Student: This site mixes exposed aromatic rings with acidic and basic side chains. How does an antibody cover the greasy parts without burying charges that have no partner? The target is Immunity protein 8, from Gammaproteobacteria.

Target: MKAILKELSSDFYDLDNYYPDNECFSLSLLLRIGTEDSNSADNFDLFVCSPKWISENVWEPRIFRHTLITREYNINEIKKVINSYIAKCDGNSWLEIAGKLSCYFAWEYENYHF

Starting antibody Fv: VH: QVQLQQSRAELARPGASVKMSCKASGYIFRFGETQWVKQRPGQALEWIGYIIMAIGISKNNQKFKDKATLTADKSSSTAYMQLSSLTSDDSAVYYCARGHNRELYWGQGTTLTVSS VL: DIVLTQSPAILSVTPGDSVSLSCRASQSVNKYLHWYQQRSHESPRLLITYASQLASGIPSRFSGNGSGTDFTLNINSVETEDFGMYFCQQYYNNQRTFGGGTKLEIK

Predicted structure:
């Protein structure tokens, strides 16, 4: 059973035309991920930021979870990395796959007991 | 979908502090920005700041940097705003707003009255 | 800081009229502009995002255009439920600035 990215969006930005400061940015992404054999998908979150953004905005020690760090904004490279990590998350059930995905992306059911 | 429930109306004295909440209900949602907005009666919307829910880092309008403190509790999908050193100018309705999937959702507002 | 100037401040119209509301930014915000409607005693409601994209559930009589510094909200054939306040907000930078608003009122 294999996971695929079904939708990638932000709150308001058109990701193909999003041009803030290319080297100093952060972005919150919604990932809808499911299996190839279903139309269903769960929600996952990914925070994206640049090292320059971290330097300017993070003054105290902090553990970052579910975060993609990249030097500059390039949506094609961001998609490539996301899909690379999704491809590593296989299993015999959706719950097994989603558990693996939750190591990289914040799963909407992360703390839910099934 | 997503509904935002804000905490109840507050009555405070000058010099006090209050802490308001904004909780998402229905669809669980832990990313994006939660914005806070002030509106005095008959006046324009005034942006206070936002908090990045996933990481708990906030950005404030410079006017509010010493007035408003923004925090988040990711596990409960709740954002908080604390207003300090209250004056009568802080009497207003305060809204939270949160984006999801190209939609923007607004809370019902929390009325703060500061009276001497 | 980016300043948004809305005009006119008040627009008095009869139902069925078509109107245009202006929002001008002090510097370019690209297309990162929201339009909101706020009826009396209600929370704001998103009408338009990305300068021209109609939000979910918003009637097609609303439309937006512009980029850079000059933006317009159009209402074709105003209906009685359209009366109230209209605000623009930029989200180009981390300041999320609002305009001063336009009141749409019945003549």
């Amino acid at each position: 059973m294999k996971a695929i990215l079904k939708e990638l969006s932000s709150d308001f930005y058109d990701l193909d035309n999003y041009y803030p400061d290319n080297e100093c940015f952060s972005l919150s992404l919604l990932l809808r991920i499911g299996t190839e054999d279903s139309n269903s998908a769960d929600n996952f979150d990914l925070f994206v930021c640049s090292p320059k953004w971290i330097s300017e905005n993070v003054w105290e020690p902090r553990i970052f979870r579910h975060t993609l760090i990249t030097r500059e904004y390039n949506i094609n490279e961001i998609k490539k990395v996301i899909n690379s990590y999704i491809a590593k998350c296989d299993g015999n059930s959706w719950l097994e796959i989603a558990g693996k995905l939750s190591c990289y992306f914040a799963w909407e059911y992360e703390n839910y007991h099934f | 979908q997503v509904q935002l429930q804000q905490s109840r109306a507050e009555l405070a004295r000058p010099g006090a502090s209050v802490k308001m909440s904004c909780k998402a209900s229905g669809y669980i949602f832990r990313f994006g920005e939660t914005q806070w907005v002030k509106q005095r009666p008959g006046q324009a919307l005034e942006w206070i700041g936002y908090i990045i829910m996933a990481i708990g880092i906030s950005k404030n309008n410079q006017k509010f940097k010493d007035k408003a403190t923004l925090t988040a509790d990711k596990s409960s999908s709740t954002a908080y705003m604390q207003l300090s050193s209250l004056t009568s100018d802080d009497s207003a309705v305060y809204y939270c707003a949160r984006g999801h999937n190209r939609e923007l959702y607004w809370g019902q507002g929390t009325t703060l009255t500061v009276s001497s | 800081d980016i300043v948004l100037t809305q005009s006119p401040a008040i627009l008095s119209v009869t139902p069925g009229d078509s109107v245009s509301l202006s929002c001008r930014a002090s510097q370019s915000v690209n297309k990162y502009l929201h339009w909101y409607q706020q009826r009396s005693h209600e929370s704001p409601r998103l009408l338009i995002t990305y300068a021209s994209q109609l939000a979910s559930g918003i009637p097609s009589r609303f439309s937006g255009n512009g980029s850079g510094t000059d933006f317009t909200l159009n209402i074709n054939s105003v209906e009685t439920e359209d009366f109230g306040m209209y605000f623009c907000q930029q989200y180009y930078n981390n300041q999320r600035t609002f305009g001063g608003g336009t009141k749409l009122e019945i003549k």

Tutor: The structures and all changes in binding come from computer predictions, not measurements. Numbering runs sequentially along each chain. Antibody residues carry VH or VL, and all others are the target's.

Student: Trial 1 is VH Ile55 to Leu. The isoleucine lies against Phe47 and Phe64, and its backbone hydrogen-bonds to Arg62.

Tutor: The ranking is essentially unchanged. Leucine loses Phe64 but keeps Phe47 and the backbone bond, so the exact branching seems unimportant.

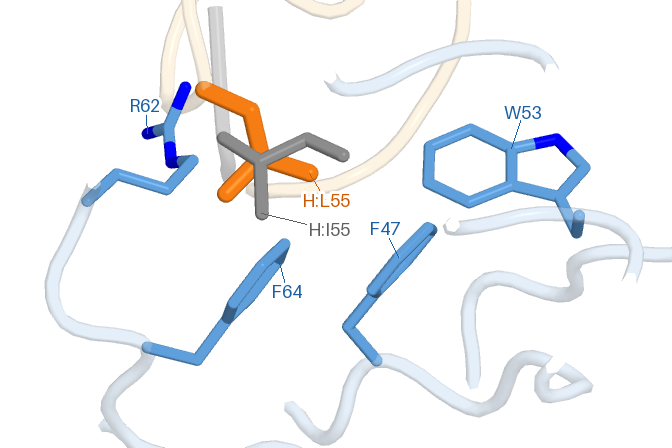
VH Ile55 to Leu near Phe47, Arg62 and Phe64, with the old side chain gray, the new one orange and target residues blue. Dashes in these pictures mark polar contacts in a single prediction; a bond that most other predictions lack is treated as absent in the text.

Student: Trial 2 combines VH Ile55 to Lys with VH Tyr27 to Phe. That tyrosine rests on Asn43.

Tutor: The pair ranks worse. Lysine hydrogen-bonds to Thr67 and the Arg65 backbone, while phenylalanine finds no stable contact. A positive charge near Arg62 and Arg65 may be costly, but the two effects cannot be separated.

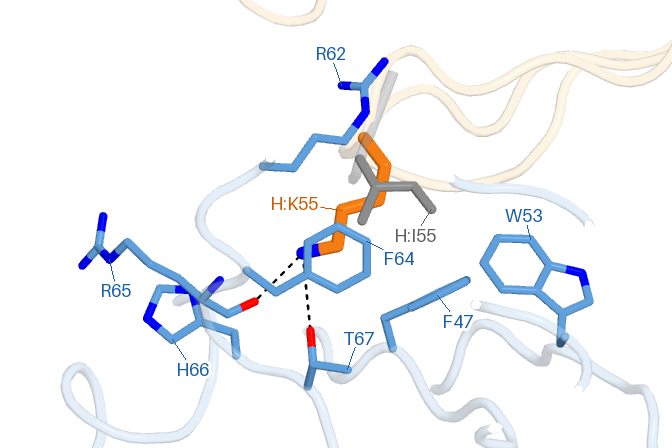
VH Ile55 to Lys near Arg62, Arg65 and Thr67.

Student: What about trial 3, VH Gly32 to Val, where glycine only grazes Asp11 and Ser28?

Tutor: The modelled interface deteriorates. Valine adds no real contact, and the hydrogen bond from VH Lys59 to Asn57 disappears. A branched residue may strain this loop.

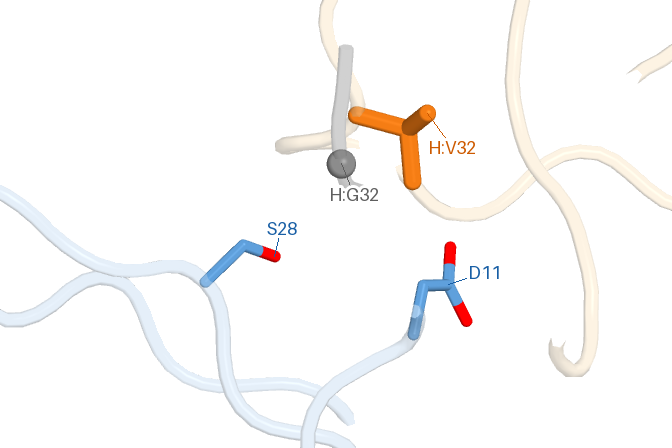
VH Gly32 to Val near Asp11 and Ser28.

Student: Trial 4 is VH Arg102 to Asn. The arginine pairs with Asp11, backbone to backbone.

Tutor: It ranks about level. Asparagine still bonds to Asp11 through its backbone and also reaches the Phe12 backbone, suggesting that the positive charge is dispensable.

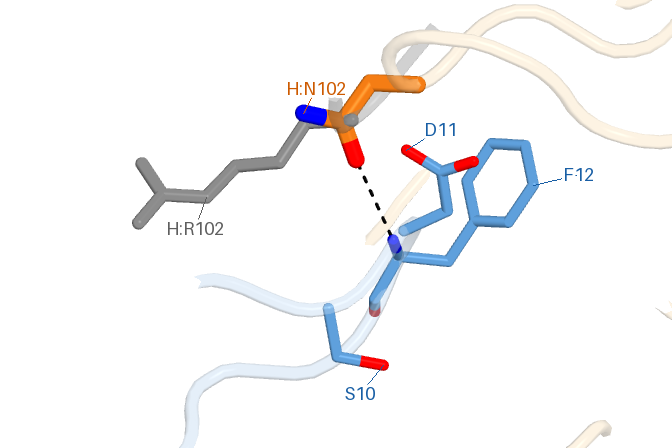
VH Arg102 to Asn beside Asp11 and Phe12.

Student: Trial 5 makes VH Leu104 to Arg and VL Arg96 to Tyr. The leucine contacts Phe12, and the original arginine just brushes Tyr13.

Tutor: This is disfavored by the calculation. The new arginine lies on Phe12 and bonds to its backbone, and the tyrosine bonds to Tyr13. However, VL Tyr32 stops packing against Tyr13, and VL Tyr91 loses its bond there. The new bonds may not repay that disturbance.

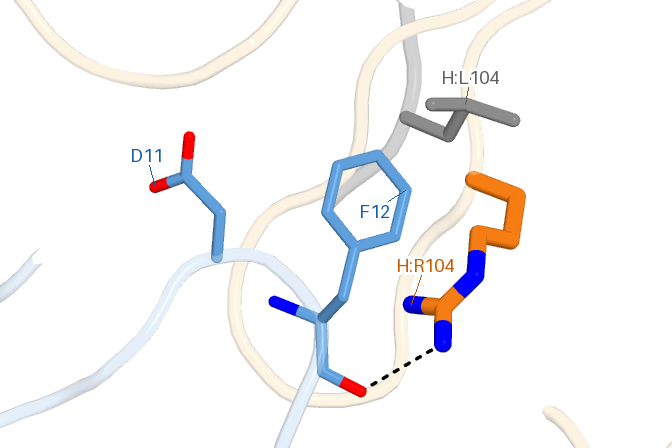
VH Leu104 to Arg beside Asp11 and Phe12.

Student: Trial 6 pairs VH Leu104 to His with VH Phe31 to Tyr. The phenylalanine covers Ser28 and Asp45.

Tutor: It ranks worse. Histidine keeps the Phe12 contact, while tyrosine meets Asp45, Phe47 and His66 and bonds to Ser28 through its backbone. Phe12 may prefer a nonpolar neighbor, though neither replacement of VH Leu104 is tested alone.

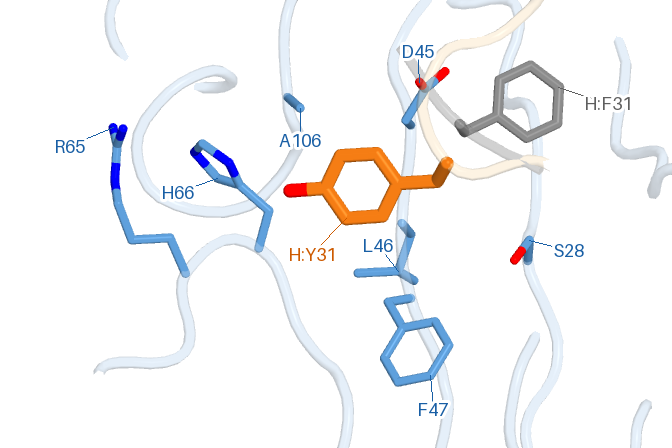
VH Phe31 to Tyr near Ser28, Asp45, Phe47 and His66.

Student: Trial 7 is VL Tyr32 to Arg. The ring sits against Tyr13 and Tyr18, with hydrogen bonds to the backbones of Asn17 and Tyr19.

Tutor: The calculation is indifferent. Arginine keeps Tyr18 and the Tyr19 bond and forms a salt bridge with Asp21, which plausibly offsets the lost contacts.

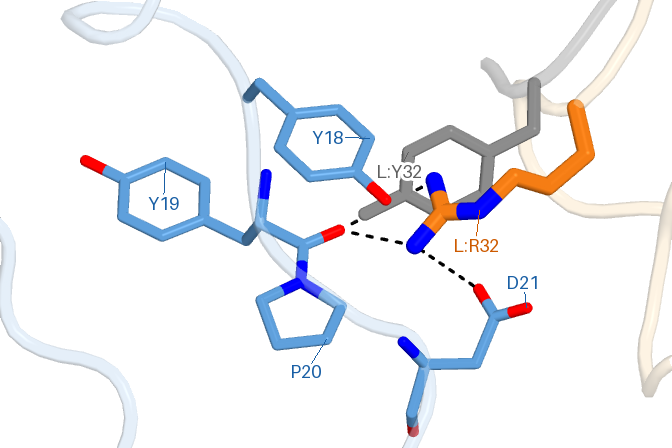
VL Tyr32 to Arg near Tyr18, Tyr19 and Asp21, with the old binder laid onto the new pose.

Student: Trial 8 has VH Ile55 to Val and VL Tyr50 to Ser, whose ring leans on Asp14.

Tutor: The ranking holds steady. Valine preserves isoleucine's contacts, while serine makes no lasting ones. The packing on Asp14 appears to contribute little.

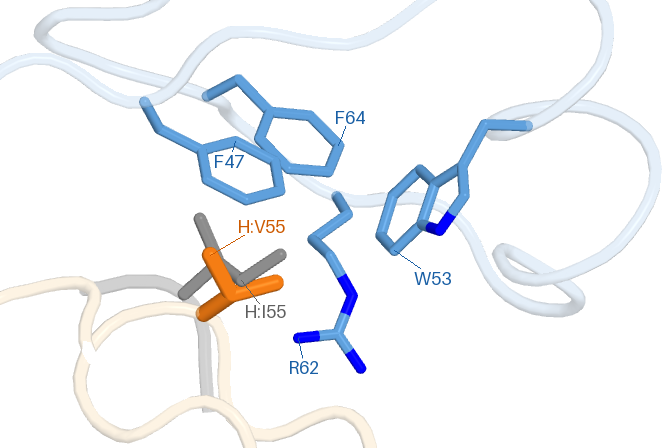
VH Ile55 to Val near Phe47, Arg62 and Phe64.

Student: In trial 9, VH Glu33 to Leu replaces an acid at the fringe of Asp11.

Tutor: There is no appreciable change. Leucine is equally peripheral, and hydrogen bonds to Asn57 and Asn17 drop out elsewhere. Any repulsion between the two acids may be minor.

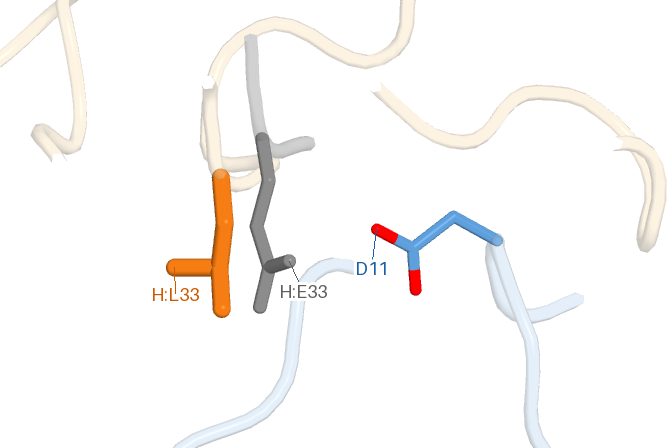
VH Glu33 to Leu near Asp11.

Student: Trial 10 is VH Gly99 to Lys. Glycine hardly reaches Asp11 and Phe12.

Tutor: It ranks far worse. Lysine presses against both but forms no salt bridge with Asp11. I suspect crowding, or a buried charge without a partner.

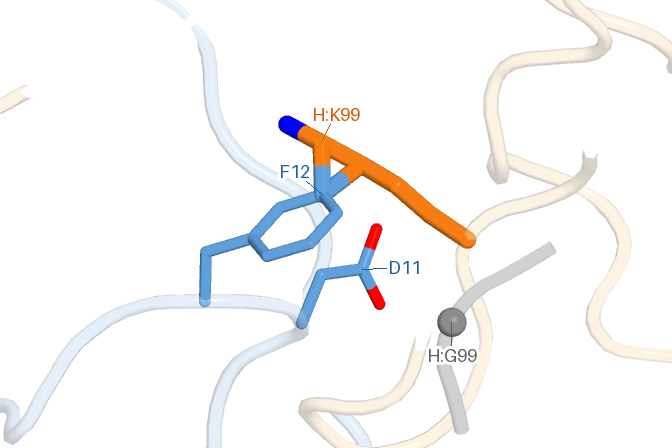
VH Gly99 to Lys beside Asp11 and Phe12.

Student: And trial 11, VH Gly99 to Asp together with VL Tyr50 to Phe, which alters the ring on Asp14?

Tutor: The modelled interface deteriorates. Phenylalanine contacts Asn17 instead. Aspartate meets Phe12, and VH Leu104 loses its hold on that ring. This fits crowding, although the second mutation clouds the interpretation.

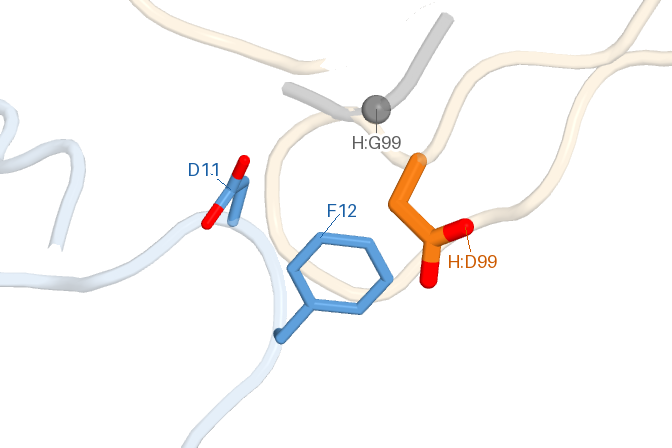
VH Gly99 to Asp beside Asp11 and Phe12.

Student: Trial 12 is VH Ile55 to Glu, again at the residue lying on Phe47 and Phe64.

Tutor: It is favored by the calculation and becomes the running best. Glutamate leaves those rings but keeps the backbone bond to Arg62, adding a salt bridge with Arg65 and a hydrogen bond to His66. The pose shifts, with VH Arg30 forming a salt bridge to Asp11 and the VH Gly32 backbone bonding to Asp45. Charge complementarity is the likely reason, since leucine and the valine-containing variant gain nothing and the lysine-containing one loses ground.

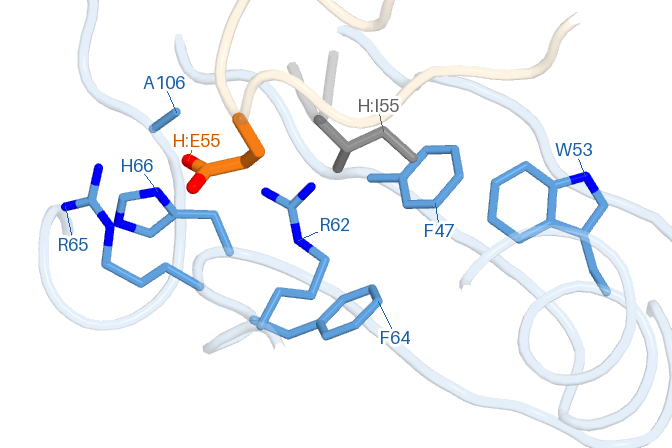
VH Ile55 to Glu near Phe47, Arg62, Arg65 and His66.

Student: With VH Glu55 carried forward, trial 13 is VL Asn30 to His. The asparagine has no consistent target contact.

Tutor: It ranks alongside the running best and is not kept. Histidine and VL Tyr92 both settle against Tyr19, but VL Asn94 loses a hydrogen bond to Trp53, perhaps an even trade.

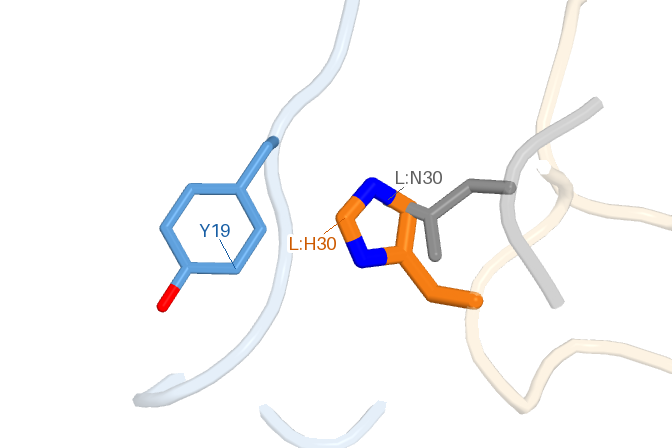
VL Asn30 to His beside Tyr19.

Student: Trial 14 is VH Asn101 to Gly, at a residue that only skims Asp11.

Tutor: The calculation strongly disfavors it. Glycine's backbone bonds to Asp11, but the VH Arg102 bond there vanishes, as do the salt bridges from VH Glu55 to Arg65 and VH Lys74 to Glu110. Asparagine may help hold the loop in shape.

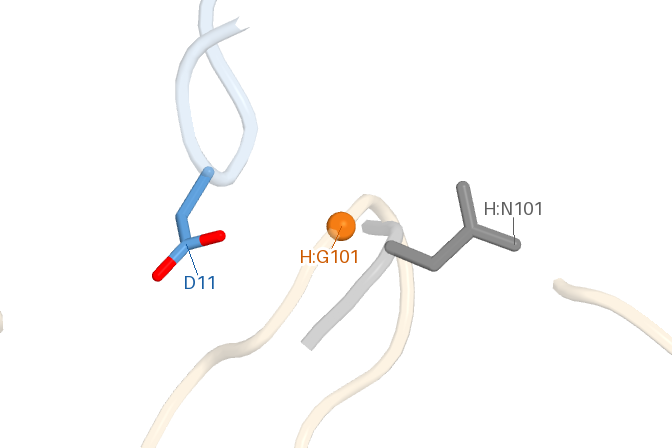
VH Asn101 to Gly beside Asp11.

Student: Trial 15 is VL Tyr32 to Met, replacing the ring that packs and hydrogen-bonds along the Tyr13 to Tyr19 loop.

Tutor: The ranking barely moves. Methionine lies along Tyr18, Tyr19 and Pro20 without those bonds, and the VH contacts rearrange. As with arginine, a long side chain covering Tyr18 seems sufficient.

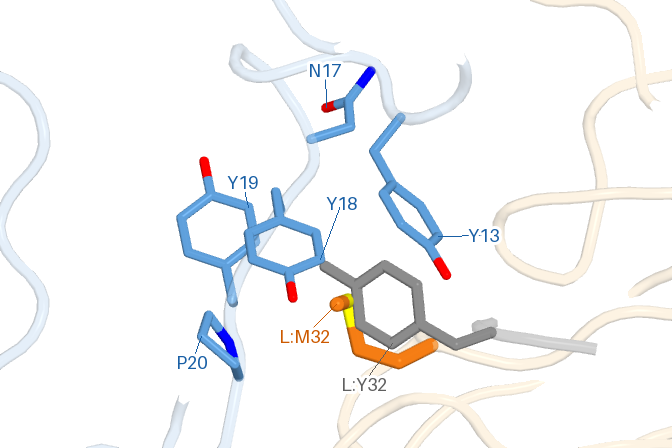
VL Tyr32 to Met near Tyr18, Tyr19 and Pro20.

Student: Trial 16 is VH Phe29 to Gly. The phenylalanine rests on Asn43 and bonds to it through its backbone.

Tutor: The modelled interface deteriorates sharply. Glycine only brushes Asp45, and the pose shifts. VH Tyr27 picks up contacts, but VH Arg30 loses Asp11 and Leu30, and VH Gly32 loses Asp45. The ring probably braces this loop.

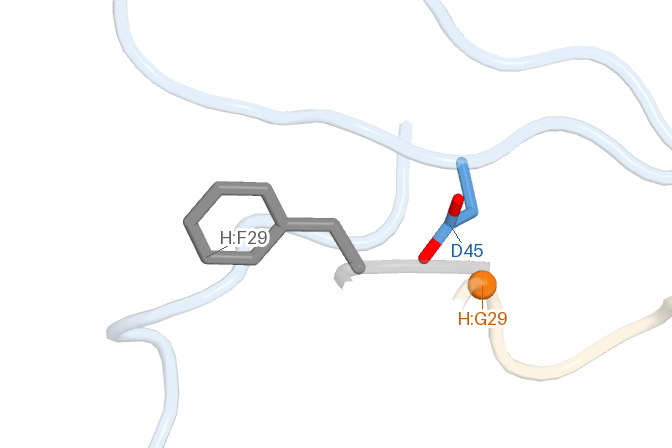
VH Phe29 to Gly near Asp45, with the old binder laid onto the new pose.

Student: Trial 17 combines VL Asn30 to His with VH His100 to Gln. The asparagine lacks a firm contact, and the original histidine scarcely meets Asp11.

Tutor: This ranks better, and both mutations join the running best. VL His30 lies on Tyr19, VL Tyr92 gains contacts with Tyr19 and Asp21, and the VH Phe31 backbone bonds to Asp45. Because the VL mutation alone makes no difference, the gain points to glutamine or the combination. Glutamine itself remains marginal to Asp11, so its own contacts do not explain it.

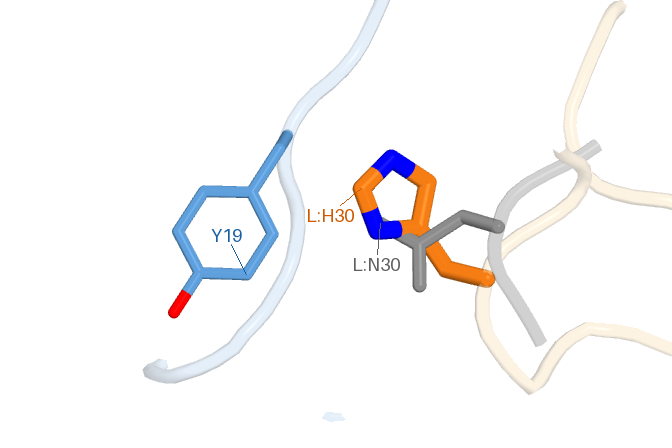
VL Asn30 to His beside Tyr19.

Student: Trial 18 is VH Gly99 to Ala, back at the edge of Asp11 and Phe12.

Tutor: It ranks far worse. Alanine contacts Phe12 and the pose shifts, with VH Phe29 losing its bond to Asn43 and VH Arg30 losing Asp11 and Ser28. Even a methyl group seems too much, or the loop may need a backbone conformation that favors glycine.

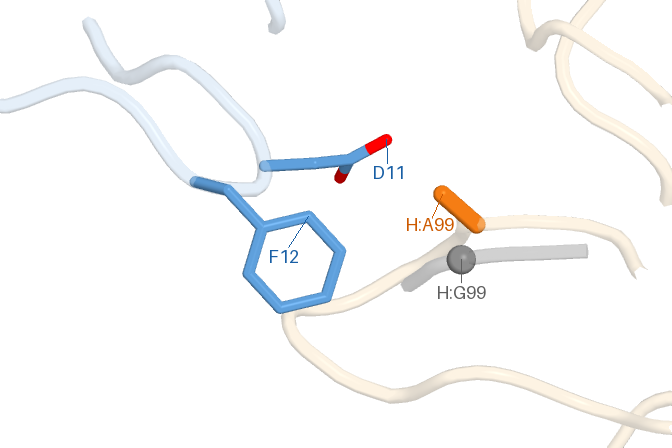
VH Gly99 to Ala beside Asp11 and Phe12.

Student: Which design is best overall?

Tutor: The one from trial 17, carrying VH Ile55 to Glu, VH His100 to Gln and VL Asn30 to His. It ranks far better than the start, and its interface is predicted with confidence.

Final design: VH: QVQLQQSRAELARPGASVKMSCKASGYIFRFGETQWVKQRPGQALEWIGYIIMAEGISKNNQKFKDKATLTADKSSSTAYMQLSSLTSDDSAVYYCARGQNRELYWGQGTTLTVSS VL: DIVLTQSPAILSVTPGDSVSLSCRASQSVHKYLHWYQQRSHESPRLLITYASQLASGIPSRFSGNGSGTDFTLNINSVETEDFGMYFCQQYYNNQRTFGGGTKLEIK

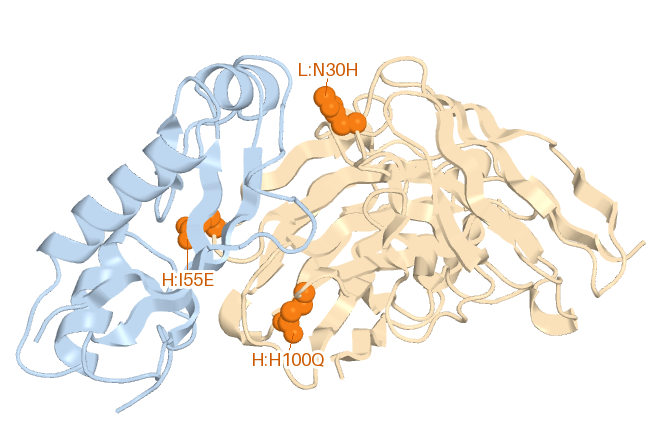
The whole final complex, with the target pale blue, the binder pale orange and side chains that differ from the start as orange spheres.

Student: What does this target want from a binder?

Tutor: The predictions favor an acid at VH 55, facing Arg65 and His66, and glutamine at VH 100 together with histidine at VL 30. In the model, VH Arg30 pairs with Asp11 and Asp45, while VH Ile52 and VH Ile57 cover Phe47. VH Leu104, VL His34 and VL Tyr91 surround Phe12, and VL Tyr32 and VL Tyr92 cover Tyr18. VL 32 also accepts arginine or methionine, and VH 33 and VH 102 tolerate the changes tried.

The calculation argues against adding a side chain at VH Gly99, putting valine at VH Gly32, or reducing VH Phe29 or VH Asn101 to glycine. Less certainly, it disfavors lysine at VH 55 and polar replacements for VH Leu104. It appears to reward matched charges and preserved loop shapes more than extra contacts alone.